# Minibinder design against Aeropyrum riboflavin kinase

The target is riboflavin kinase from Aeropyrum, an enzyme that phosphorylates riboflavin.

Target sequence: MDCGVFEGTVFSGLGHGSFYVSIYARNLRRALGYTPYPGTLNLRVGDAAERLAGCIERARGVRIEPPPIPGERLASVLAFPVEIEGGVRGHIVRPEITVYKGDVVEIVADVYLRDVLKISDGDKVRFRLLDP

Starting binder, 71 residues: SEEEEDFDFNTVAMKVFKEVKRLKASKEEIKKIVEKYLKKYGVPKSVRKRIRKLFANMNSSEYSFLDALEQ

The site includes the target's helical residues from H16 to R30, loops around L14 and from P67 to S76, and strand residues such as V93, V104 and E106. All structures and binding outcomes here come from prediction, not experiment. Each design applies swaps to the incumbent, the best binder so far, and is compared with it.

## 1. E2D and A13D

If the binder takes on E2D and A13D, its engagement with the target will likely be severely impaired. Both positions only graze the target, before and after, but binder E3 loses its salt bridges to target R26 and R30. A charge beside the target's nonpolar F19 and I23 may make D13 costly, though the swaps are not separated.

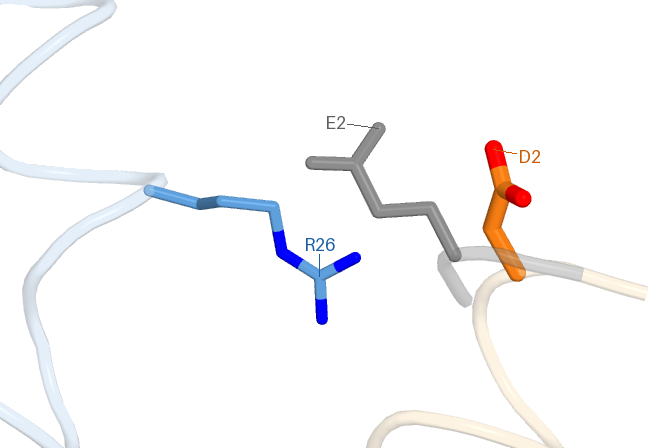
E2D near target R26, with the old binder laid onto the new pose, the old side chain gray, the new one orange and the target blue. The close-ups each come from a single predicted structure, whose polar contacts are dashed; some don't hold up in repeat predictions, and the text doesn't count them.

## 2. E70I

For the binder carrying E70I, predicted association is on par with the incumbent. Isoleucine keeps the packing on target L74 and removes a negative charge near target E72. Losses elsewhere may offset that relief, including binder F17's contacts with target H16 and Y20.

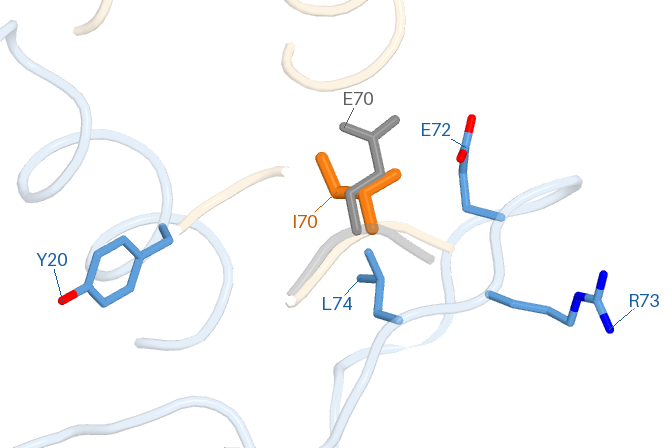
E70I with target Y20, E72, R73 and L74.

## 3. F65V

Given F65V, the design is expected to surpass the incumbent in binding, and it takes over. Valine retains the ring's contacts with target Y100 and V104, and adds packing and a backbone hydrogen bond to target E106. The smaller side chain plausibly lets the main chain settle closer.

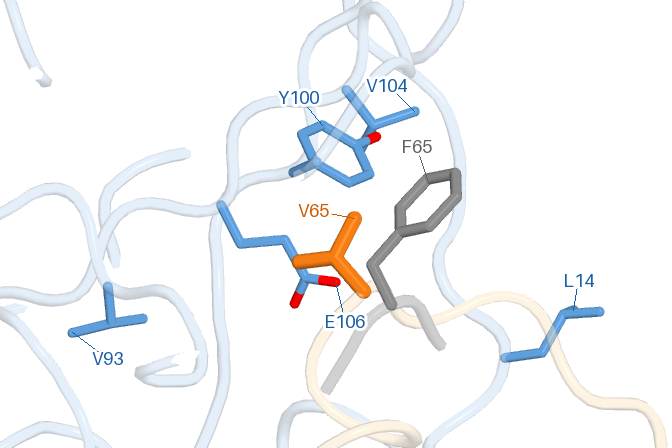
F65V with target L14, V93, Y100, V104 and E106.

## 4. N57V and E70I

With N57V and E70I, engagement will likely be enhanced, and both swaps carry forward. Position 57 has no steady contact either way. Binder I70 trades the like charge near target E72 for packing on target Y20 and L74, while binder D67 regains a hydrogen bond to that tyrosine. E70I made little difference on the earlier background, so neither swap can claim the gain alone.

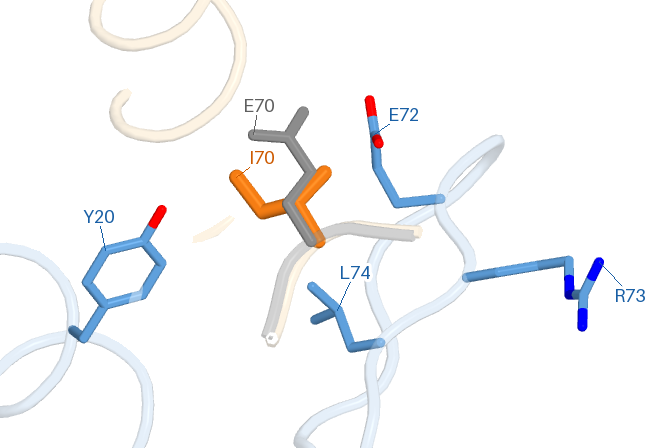
E70I with target Y20, E72, R73 and L74.

## 5. L54K and S64T

For the binder carrying L54K and S64T, predicted association is strongly disfavored relative to the incumbent. Binder L54 lies against target S18 and F19, and binder S64 touches target H16 and hydrogen-bonds to E106. The new design has no reliable placement on the target. Either a charge against the phenyl ring or crowding by threonine's methyl could be responsible.

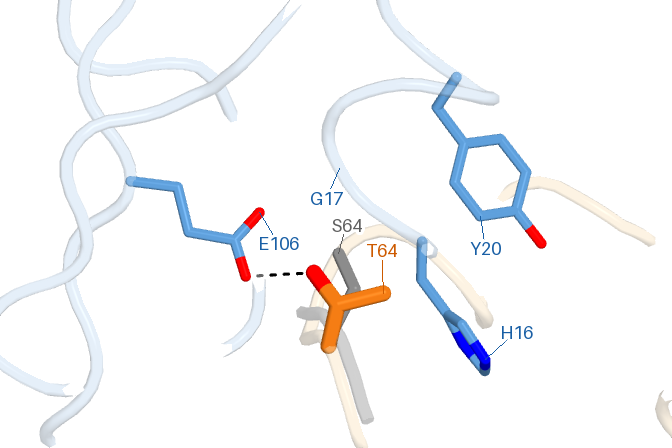
S64T with target H16, G17, Y20 and E106.

## 6. M14L

Given M14L, the design is expected to fall short of the incumbent. Methionine spans target F19, I69, E72 and L74, and leucine keeps all but L74. Its shorter, branched chain apparently cannot reach across the patch.

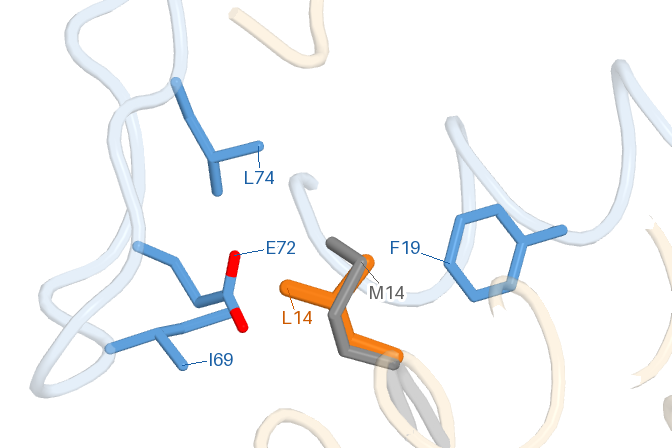
M14L with target F19, I69, E72 and L74.

## 7. L66A

If the binder takes on L66A, engagement will likely be impaired. Leucine fills the space among target Y20, V93, R94 and P95, whereas alanine reaches only Y20. Binder V65 also loses its hydrogen bond to target E106, suggesting that the leucine helps seat its neighbor.

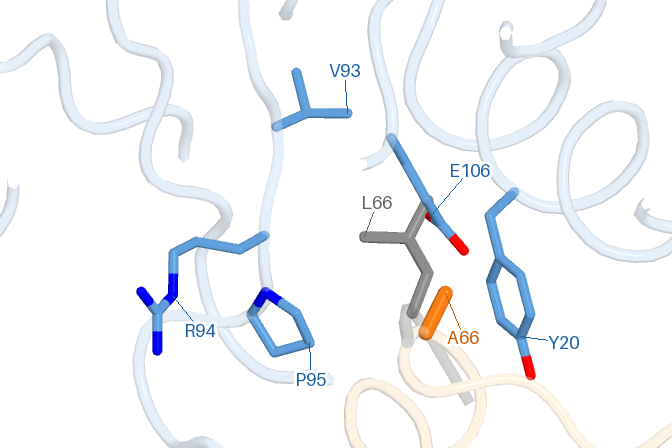
L66A with target Y20, V93, R94, P95 and E106.

## 8. L66F and I70A

With L66F and I70A, predicted association is heavily disfavored. Binder F66 keeps target Y20 and V93 but exchanges R94 and P95 for G17 and E106. Binder A70 merely brushes target Y20 and L74, where isoleucine packs. An ill-fitting ring and lost nonpolar contact may both contribute.

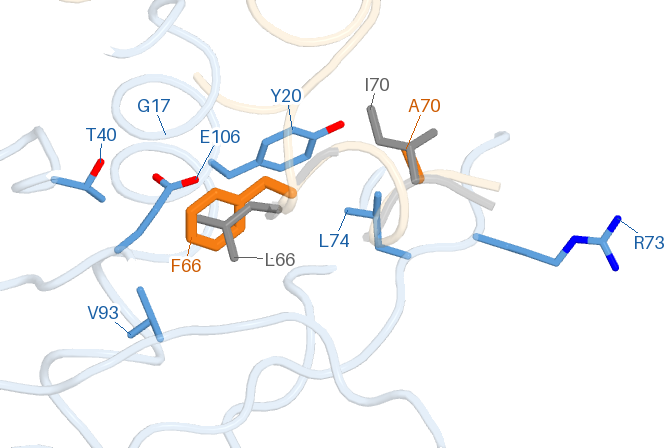
L66F and I70A with target G17, Y20, R73, L74, V93 and E106.

## 9. Y63K

Given Y63K, the design is expected to roughly equal the incumbent, which stays. Tyrosine only skims target H16 and lysine finds no steady partner, so there seems little to lose.

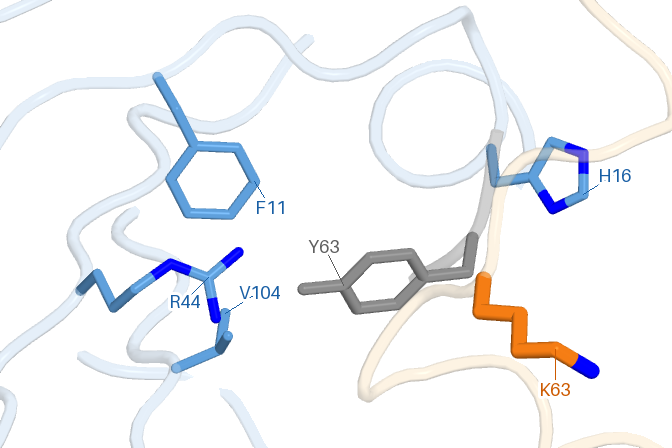
Y63K with target F11, H16, R44 and V104.

## 10. K21T

If the binder takes on K21T, engagement will likely be preserved. Lysine's long chain rests on target H16, which threonine hardly reaches. That contact appears dispensable, but the swap brings no gain and is not kept.

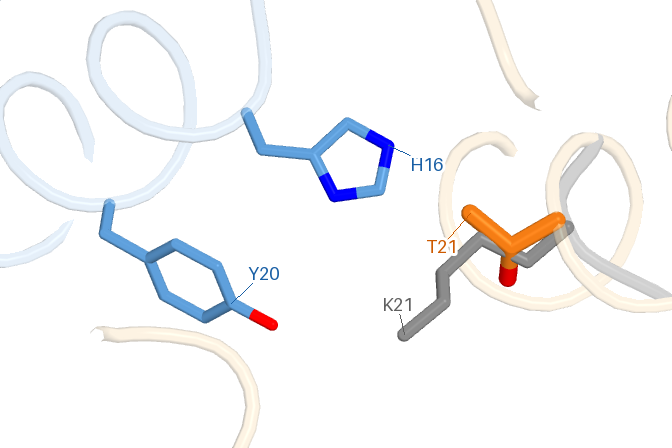
K21T with target H16 and Y20.

## 11. F9P and V65I

For the binder carrying F9P and V65I, predicted association is far weaker than the incumbent's. Position 9 leaves target S22, and binder D6 loses its salt bridge to target R26. Binder I65 touches target V104 and E106 but gives up Y100 and the backbone hydrogen bond. Proline may distort the first helix, though either swap could do harm.

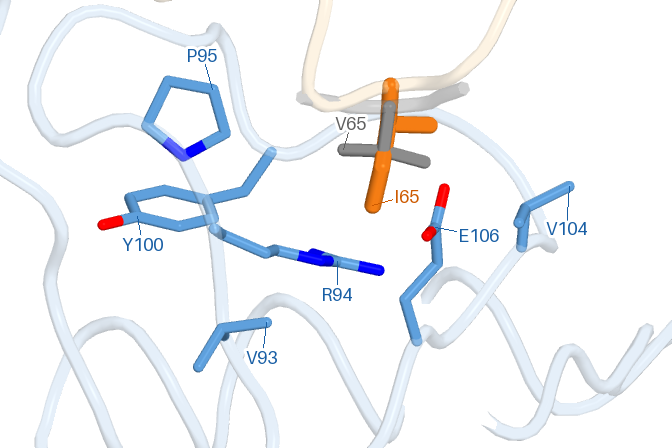
V65I with target V93, R94, P95, Y100, V104 and E106.

## 12. D67H

Given D67H, the design is expected to fall far short of the incumbent. Aspartate hydrogen-bonds to target H16 and Y20, while histidine holds no steady contact, and binder V65 slips off target Y100. A compact carboxylate probably suits these two donors better than a bulkier, mostly neutral ring.

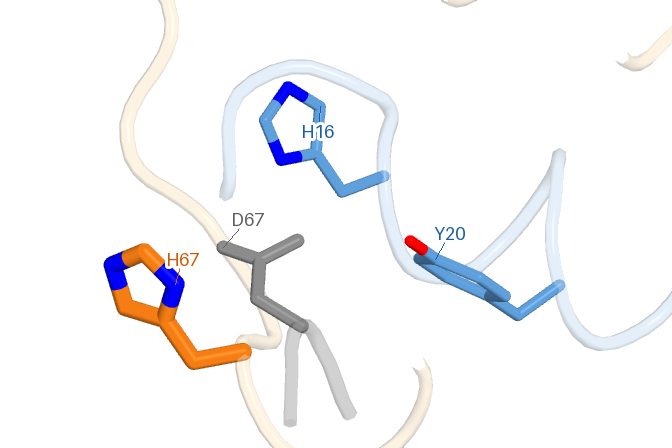
D67H with target H16 and Y20.

## 13. Q71Y

With Q71Y, engagement will likely be about the same, and the incumbent stays. Tyrosine keeps the main-chain hydrogen bond to target R73 and the packing on R73 and A75, adding another hydrogen bond to R73 and contact with L74. The shared backbone pairing may matter more than these additions.

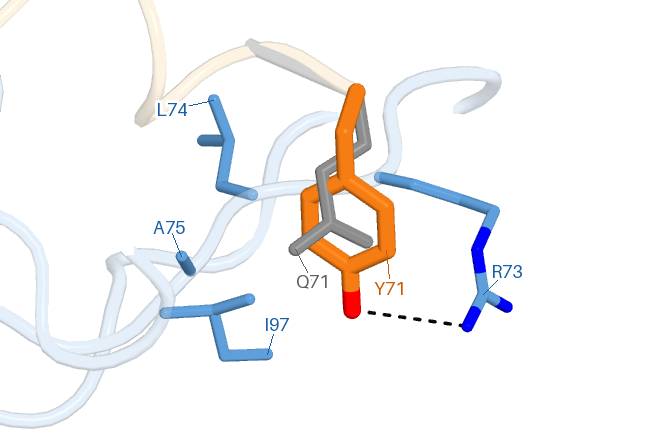
Q71Y with target R73, L74, A75 and I97.

## 14. E62G

For the binder carrying E62G, predicted association is favored, making this the new incumbent. Glutamate packs on target G13 and L14 and bonds through its backbone to H16, whereas glycine only grazes them. Its neighbors gain instead: binder Y63 pairs backbones with target G13, and binder M58 and S64 pack on target H16 and Y20, respectively. Glycine's flexibility may let the loop refit.

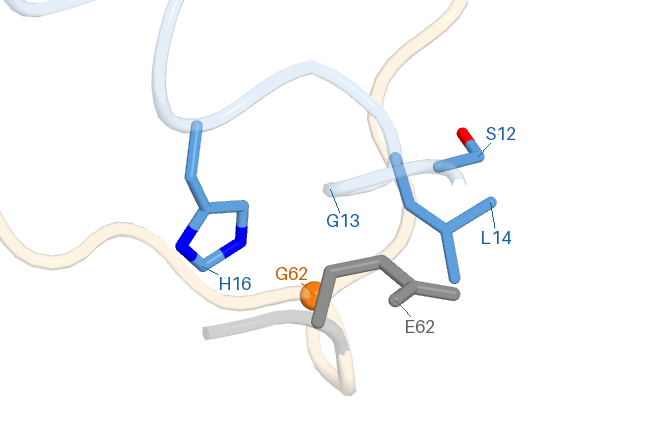
E62G with target S12, G13, L14 and H16.

## 15. F9M

Given F9M, the design is expected to bind less well than the incumbent. The ring lies on target S22, but methionine makes no lasting contact. Binder E2 and D6 also lose their salt bridges to target R26, hinting that the ring positions the start of the first helix.

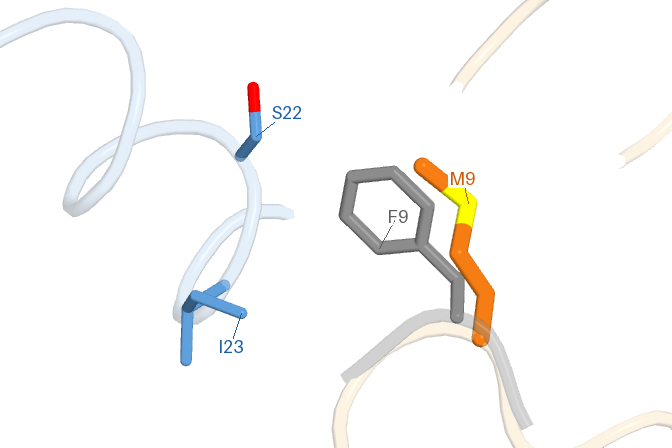
F9M with target S22 and I23.

## 16. F9I

If the binder takes on F9I, engagement will likely be greatly impaired. Target S22 and the same salt bridges to R26 are lost again, so hydrophobicity alone seems insufficient here. The contacts do not explain why isoleucine fares worse than methionine.

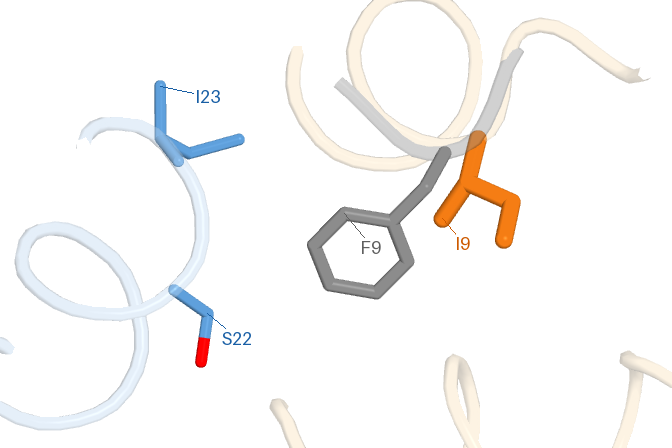
F9I with target S22 and I23.

## 17. F7Y

For the binder carrying F7Y, predicted association matches the incumbent, and the swap is not kept. Phenylalanine rests on target P68 and P70, and tyrosine on P70 alone. Either ring apparently serves against this proline-rich loop.

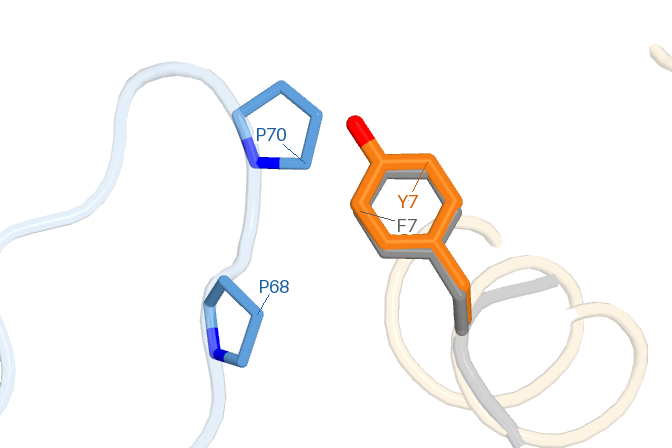
F7Y with target P68 and P70.

## 18. E2L

Given E2L, the design is expected to bind about as well as the incumbent, which stays. Leucine gives up the salt bridge to target R26 and scarcely touches it. Binder D6 still pairs with that arginine, which may make E2 redundant.

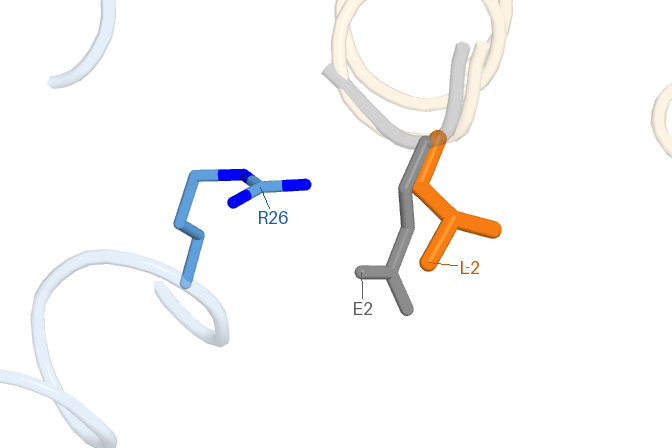
E2L with target R26.

## What this target wants

The best design is design 14, which carries N57V, E62G, F65V and E70I. It is predicted to bind far better than the start, with a confidently modelled interface.

Final binder: SEEEEDFDFNTVAMKVFKEVKRLKASKEEIKKIVEKYLKKYGVPKSVRKRIRKLFAVMNSSGYSVLDALIQ

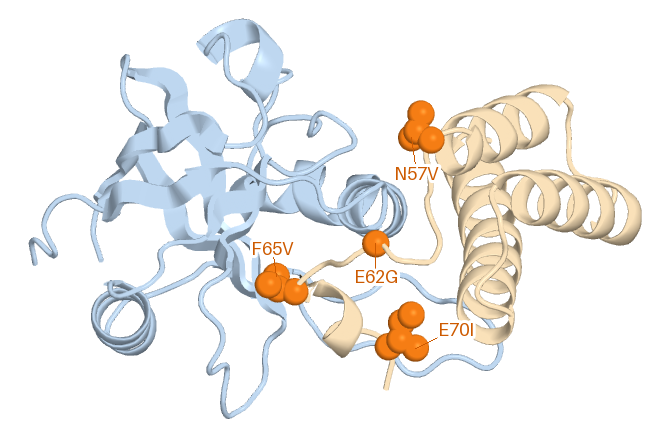
The final complex, with the target pale blue, the binder pale orange and side chains that differ from the start as orange spheres.

Along the binder's first helix, the predictions favor phenylalanine at 9 against target S22, a long methionine at 14 reaching target L74, and acidic residues facing target R26 and R30. Binder A13, F17, L54 and F55 also cover target F19, though none is tested alone.

Toward the binder's C-terminus, they favor flexible glycine at 62, compact valine at 65 beside target V104 and E106, leucine at 66 against target Y20 and V93, and aspartate at 67 to hydrogen-bond with target Y20. Binder L69, never varied, and I70 add nonpolar packing on that tyrosine. Binder positions 2, 7, 21, 63 and 71 tolerate the single swaps tried.

The predictions argue against aliphatic side chains at 9, shortening 14 or 66, and histidine at 67. On the less certain evidence of paired swaps, they also disfavor charges beside target F19 and extra bulk at binder positions 64 to 66.